Side chains at the interface of a minibinder and a plasmid stabilization protein

The surface this binder covers is formed by two target helices and the exposed edge of a neighboring strand. It offers hydrophobic side chains to pack against, charged and polar groups among them, and backbone available for hydrogen bonding. The target is a plasmid stabilization system protein from Bacteroidaceae, and the 94-residue minibinder meets it with helix 1, helix 3 and a long loop.

Target sequence: MGTLNIVVRKRALSTIQKVAEWYMCEVNNTAAQHFVDDVYNVISTLSHSPFIGLLDEQYSTSKNKYYSFLLHPKYRIVYRFTKSTLYIVAIRATMMKQH

Starting binder sequence: SRVERFHRSFFNWFLSKAAPGDRGEVRRLLEEAFEEVLALPDDEDDDADVKYKIPPPAAAGGSPREARIAEIVLSYALMLLSFQPELKRLRRRQ

A model of the two together, with the target as the first chain:
């Protein structure tokens, strides 16, 4: 299977901007740069292997299947794909539950 | 502005990832990506797809050198897409 074309939804881009700005203001520019690199590395991995994500039940409906993949311990990338294209639709905080 | 300083920091950071012998080529590619992204239309809808086609990393080059350069440029392009509205506003003021 070839590598998928990548399309990124504006909502996902806005979240990347907000998280990068948070790192820039609350940590440093290097942390923000690493976060952006990590996003790209995950997107690149998914463009080769889109089936490795888990079904995202919060985004999916009976007709529309969305998947998610971990982005650092804190976030997940929500995406869908066709035979030719990977669509990055959102970046969400990973929900954590207590026992 | 904070966005302007942030962009300058990112540009220099991505450029510094290139081997010294590659920096001229990488600089030109980063500048080209900058112009390509700023030429994209603004979109007010959060659900709109941004149609900047980021080439797949595996298809970007056949050598380790070319793959590394492509990775640098594509990561920079993703950052540009994330800040594109702010960067366009700053461009207009100049």
């Amino acid at each position: 299977m070839g590598t998928l074309n990548i399309v990124v939804r504006k909502r996902a881009l806005s979240t990347i901007q907000k998280v990068a700005e948070w790192y820039m203001c609350e940590v440093n520019n290097t942390a923000a740069q690493h976060f952006v690199d990590d996003v790209y590395n995950v997107i690149s991995t998914l463009s080769h292997s889109p089936f490795i994500g888990l079904l995202d039940e919060q985004y999916s409906t009976s007709k529309n299947k969305y998947y998610s993949f971990l982005l650092h311990p804190k976030y997940r990338i929500v995406y869908r794909f066709t035979k030719s294209t990977l669509y990055i639709v959102a970046i969400r905080a990973t929900m954590m539950k207590q026992h | 502005s904070r966005v302007e300083r942030f962009h300058r920091s990112f540009f220099n950071w991505f450029l510094s990832k290139a081997a010294p012998g590659d920096r001229g080529e990488v600089r030109r590619l980063l500048e080209e990506a900058f112009e390509e992204v700023l030429a994209l239309p603004d979109d007010e809808d959060d659900d709109a797809d941004v149609k900047y086609k980021i080439p797949p990393p595996a298809a970007a080059g056949g050598s380790p050198r070319e793959a590394r350069i492509a990775e640098i440029v594509l990561s920079y392009a993703l950052m540009l897409l994330s800040f594109q509205p702010e960067l366009k506003r700053l461009r207009r003021r100049q």

All structures and outcomes here come from computation, and none has been measured in an experiment. Each candidate adds mutations to the reference, meaning the best binder so far, and they carry forward only if the candidate improves on it.

We begin with W13Y in helix 1, where tryptophan rests against the target's Q33, H34 and D37. Predicted affinity is essentially unchanged, so the start remains the reference. Tyrosine still packs against Q33 and H34 and hydrogen bonds to D37, apparently an even trade for the larger ring.

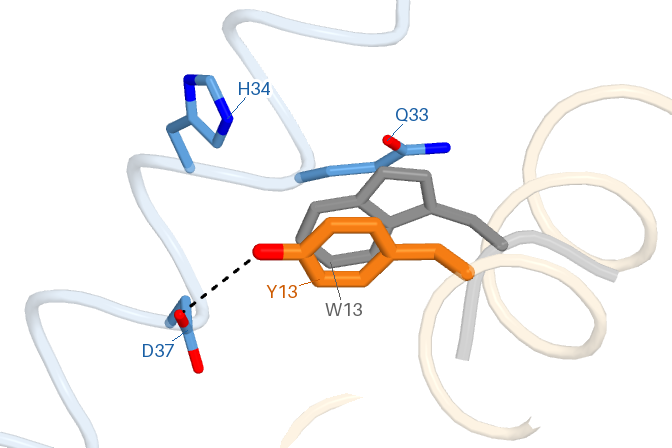
W13Y beside target Q33, H34 and D37, with the old side chain in gray, the new one in orange and target residues in blue. Only one of the repeated predictions is pictured each time, with dashes for its possible hydrogen bonds; the description keeps to bonds found in a majority of the models.

V50Y/S75F replaces a loop valine that pairs its backbone with target V8 and touches K10 and L13, along with a helix 3 serine that grazes target D37 and Y40. The pair is computed to be unfavorable. No reliable bound structure emerges, so crowding by either ring is only a possibility.

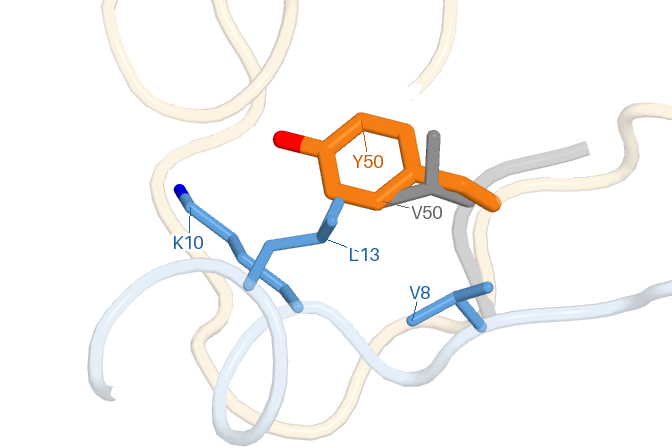
V50Y with target V8, K10 and L13.

In D43N/L78F, the original aspartate makes a backbone hydrogen bond to target K10, and the helix 3 leucine lies against target V39 and Y40. The computed effect is neutral. Asparagine keeps the bond, and phenylalanine extends to target L13, I16 and I43. Contacts elsewhere both form and break, which may cancel any benefit of the broader packing.

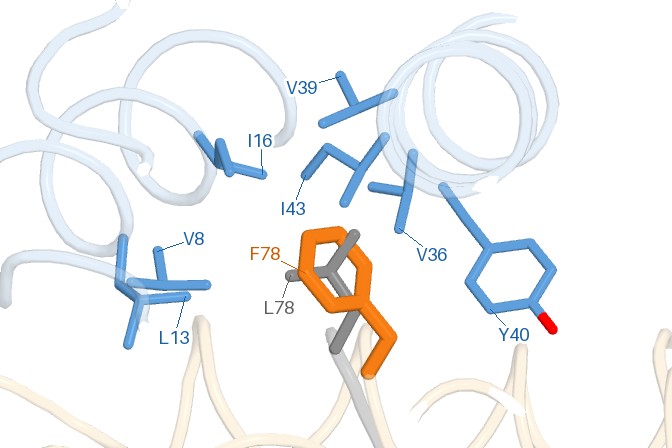
L78F among target L13, I16, V39, Y40 and I43.

L81S changes a helix 3 leucine that packs against target L13. Predicted affinity is lower, and the binder cannot be placed with confidence. A small polar serine probably fails to replace the hydrophobic contact.

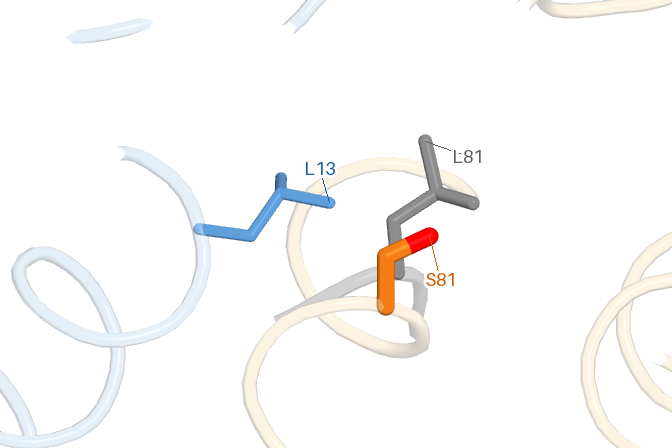
L81S beside target L13.

Next comes D46E/S82L. The loop aspartate pairs backbone to backbone with target R11, while the helix 3 serine sits against target I16 and Q17. This candidate is computed to be unfavorable. Its bound arrangement is uncertain, and this comparison alone cannot assign the loss to either mutation.

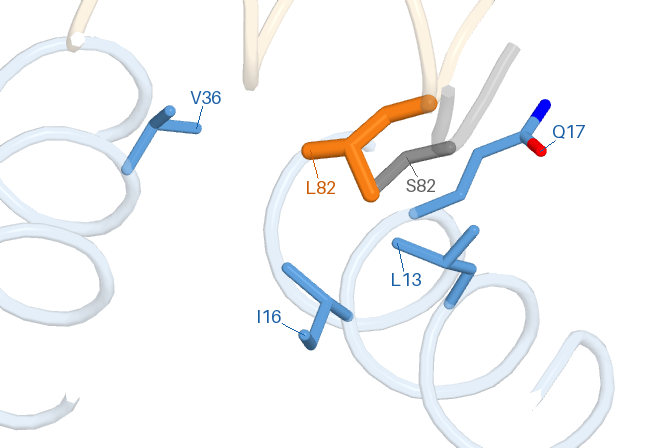
S82L with target L13, I16, Q17 and V36.

D46E/P56V combines the same mutation beside target R11 with replacement of a loop proline that touches target T3. Predicted affinity is higher, and this becomes the reference. Glutamate keeps the backbone bond, packs along R11 and hydrogen bonds to target S14, whereas valine has no consistent partner. The longer reach of glutamate is a plausible cause, though its effect is not isolated.

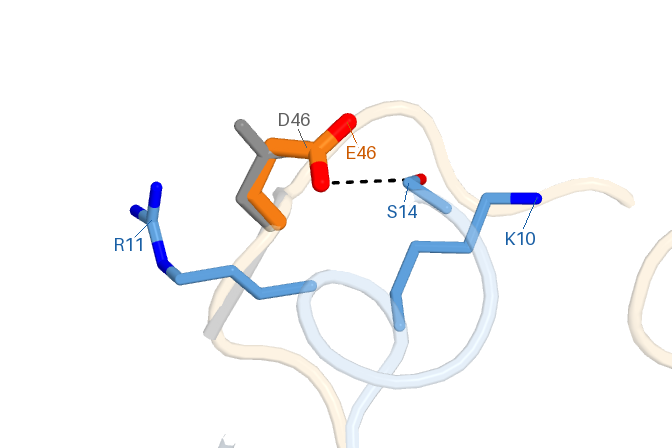
D46E with target K10, R11 and S14.

S82L is now made alone, at the serine facing target I16 and Q17. It is computed to be strongly unfavorable and yields no dependable complex. The likely reading is that helix 3 approaches the target too closely here to fit leucine, which could also explain the D46E/S82L result.

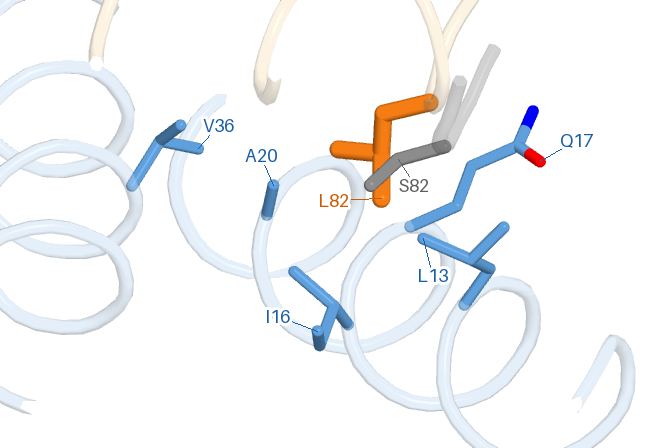
S82L amid target L13, I16, Q17, A20 and V36.

A48G/S75T alters a loop alanine whose backbone pairs with target K10, and a serine that now hydrogen bonds to target D37 and touches Y40. Predicted affinity is lower. Glycine keeps its backbone bond, but threonine loses the bond to D37, and binder E46 loses its contacts with target R11 and S14. A looser loop, the missing D37 bond or both could be responsible.

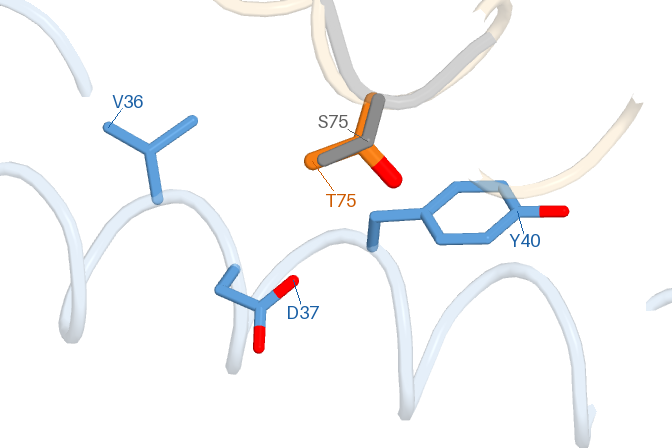
S75T near target V36, D37 and Y40.

F14Q replaces a helix 1 phenylalanine that only brushes target D37. The mutation is computed to be strongly favorable and joins the reference. Glutamine hydrogen bonds to D37, and binder R2 gains packing against target M24. An amide can donate a hydrogen bond to a carboxylate where a phenyl ring cannot, which probably accounts for much of the gain.

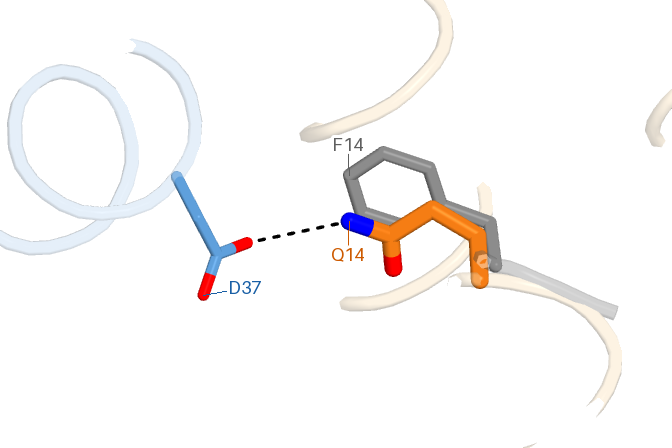
F14Q beside target D37.

In F6M/D47E, the helix 1 phenylalanine spans target M24, N29, A32 and Q33, and the loop aspartate forms a salt bridge with target R11. Predicted affinity is much lower. Methionine retains only M24, while glutamate bridges both R9 and R11 of the target. Lost aromatic packing may outweigh the added charge pairing, although the mutations are not tested separately.

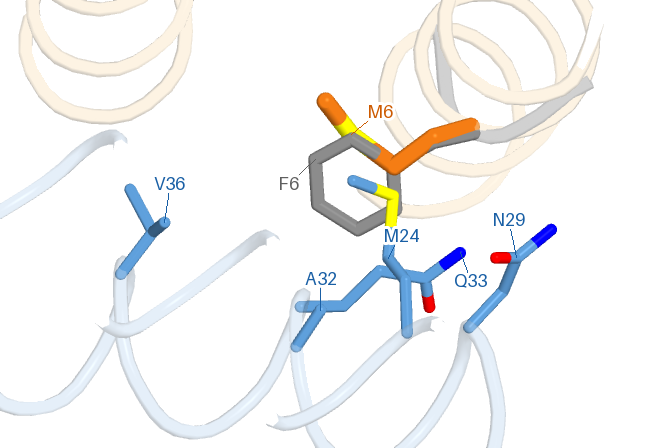
F6M with target M24, N29, A32 and Q33.

Y52I changes a loop tyrosine that pairs its backbone with target I6 and packs against I6 and Y40. The computed effect is neutral. Isoleucine preserves the I6 contacts and exchanges target Y40 for V8, suggesting that another hydrophobic side chain can serve while the backbone pairing holds.

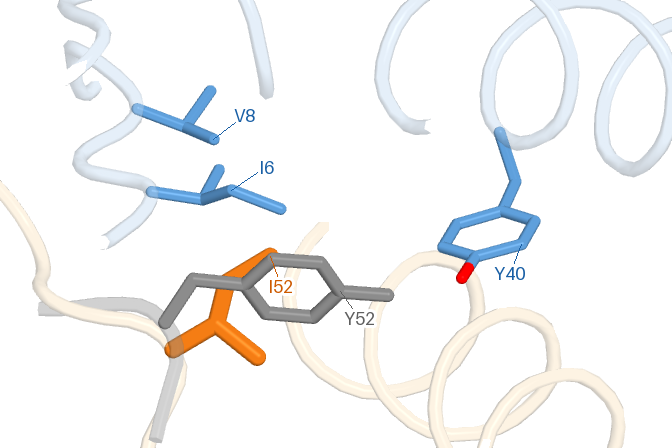
Y52I with target I6, V8 and Y40.

S9Y/F10T acts on neighbors in helix 1: serine hydrogen bonds to target Q33, and phenylalanine covers Q33 and V36. Predicted affinity stays about level. Tyrosine lies across target N29, T30 and Q33 and bonds to T30, while threonine bonds to Q33 but gives up V36. The gains and losses seem to balance.

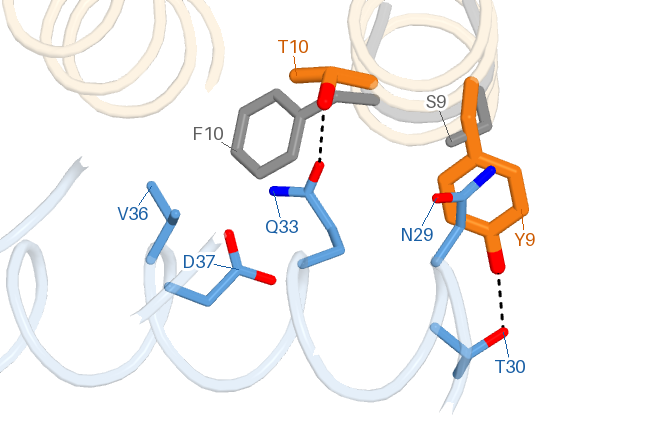
S9Y/F10T with target N29, T30, Q33 and V36.

Y52G/F83R replaces the tyrosine on target I6 and Y40 together with a helix 3 phenylalanine on target Q17, A20, E21 and M24. It is computed to be strongly unfavorable, with no trustworthy placement of the binder. Glycine removes a side chain and arginine puts charge on a partly hydrophobic patch, so either could do the damage.

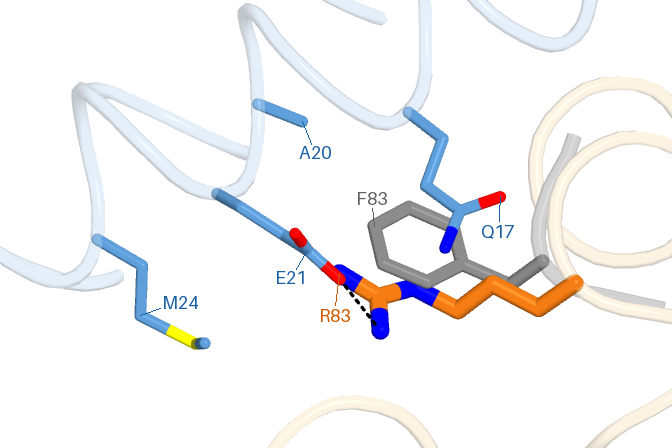
F83R facing target Q17, A20, E21 and M24.

In D49M/L74G, the loop aspartate touches target V7 and forms a salt bridge with R9, and the helix 3 leucine contacts target Y40. Predicted affinity is higher, and both mutations enter the reference. Methionine packs across target V7, R9 and Y87. Glycine scarcely reaches Y40, but binder I54 and P55 now engage it. Better nonpolar coverage of the strands, room for the loop to settle, or both may explain the gain.

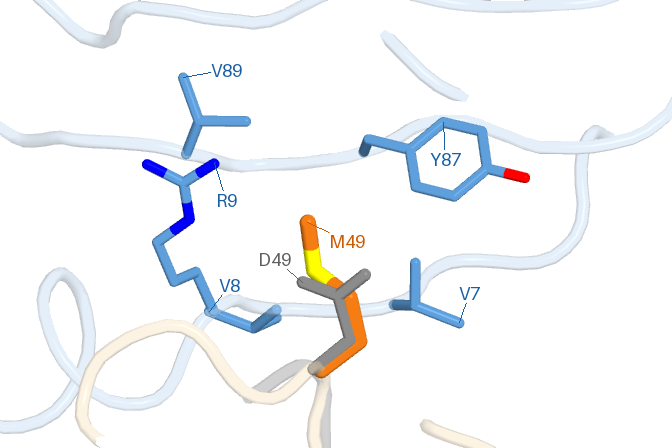
D49M with target V7, R9, Y87 and V89.

S9F/P57A changes the serine bonded to target Q33 and a loop proline with a backbone hydrogen bond to target H48. Predicted affinity hardly moves. Alanine retains that bond, and phenylalanine covers target N29, T30 and Q33. The new packing may be offset by the loss of serine's bonds and of binder W13's packing against target H34 and D37.

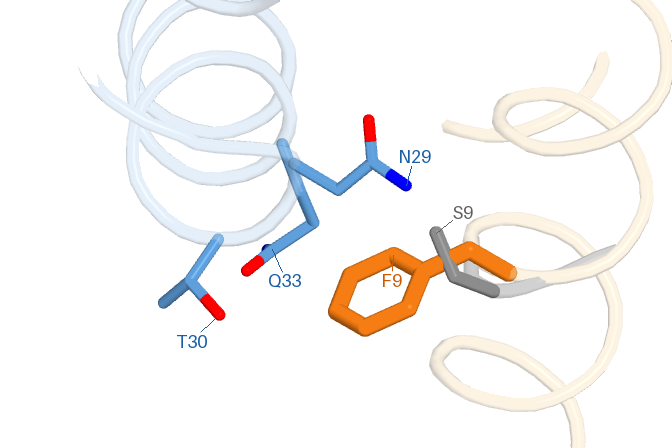
S9F near target N29, T30 and Q33.

D47Q removes the charge from the aspartate paired with target R11. It is computed to be neutral. Glutamine hydrogen bonds to target R9 instead, so this salt bridge appears replaceable.

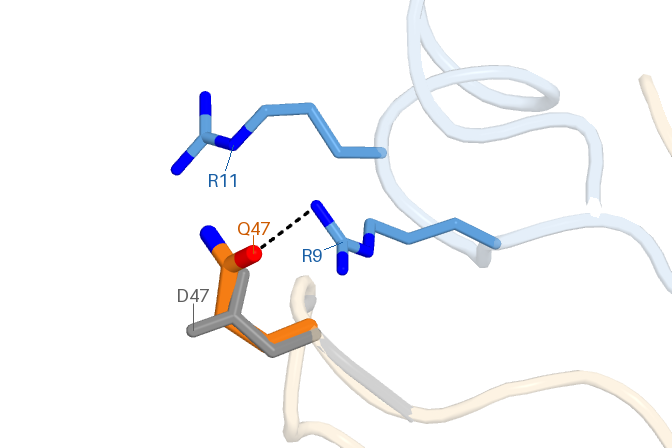
D47Q with target R9 and R11.

F10V/M79F alters the phenylalanine on target Q33 and V36 and a helix 3 methionine that also meets V36. Predicted affinity is about the same, and the reference stands. Valine keeps contact with Q33, and the new phenylalanine only skims V36. Binder L78 now packs against V36, perhaps compensating.

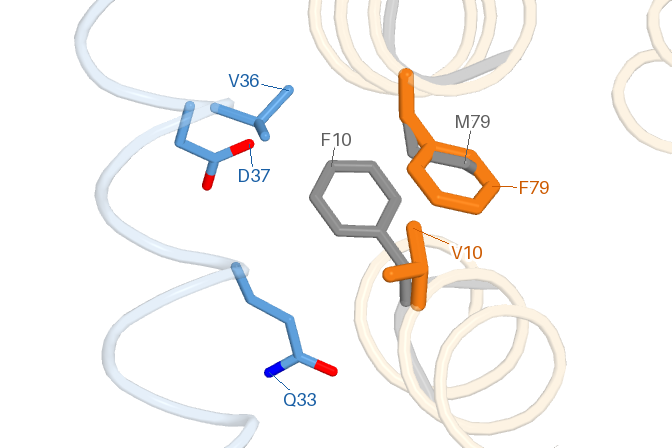
F10V/M79F with target Q33, V36 and D37.

The best design overall is F14Q/D46E/D49M/P56V/L74G, with a confidently modelled interface and a predicted affinity much higher than that of the start.

Final binder sequence: SRVERFHRSFFNWQLSKAAPGDRGEVRRLLEEAFEEVLALPDDEDEDAMVKYKIPVPAAAGGSPREARIAEIVGSYALMLLSFQPELKRLRRRQ

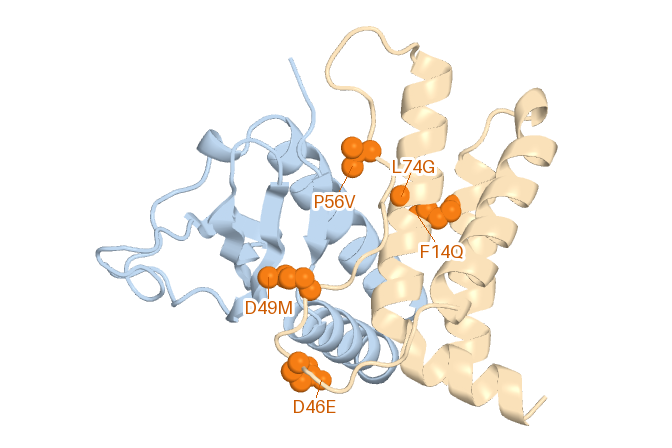
The final complex, with the target in pale blue, the binder in pale orange and side chains that differ from the start as orange spheres.

Against this target, the predictions most clearly favor a hydrogen bond donor facing target D37, supplied by glutamine at binder position 14. Around it, the best design keeps binder L81 against target L13 and the rings of binder F6 and F83 near target M24, though the evidence for those rings comes from paired mutations. In the loop, the predictions favor backbone pairing with target V8, K10 and R11, glutamate at binder position 46 reaching target S14, and methionine at 49 covering the strands. These last two improve the design in company with valine at 56 and glycine at 74, respectively.

Binder positions 9, 10, 13 and 78 tolerate the alternatives tried, as 47 tolerates glutamine and 52 isoleucine, so added contacts alone do not promise a gain. The predictions favor keeping binder position 82 small and 81 hydrophobic. Less certainly, they argue against aromatic bulk at 50 and 75, glycine at 48 or 52, and a positive charge at 83.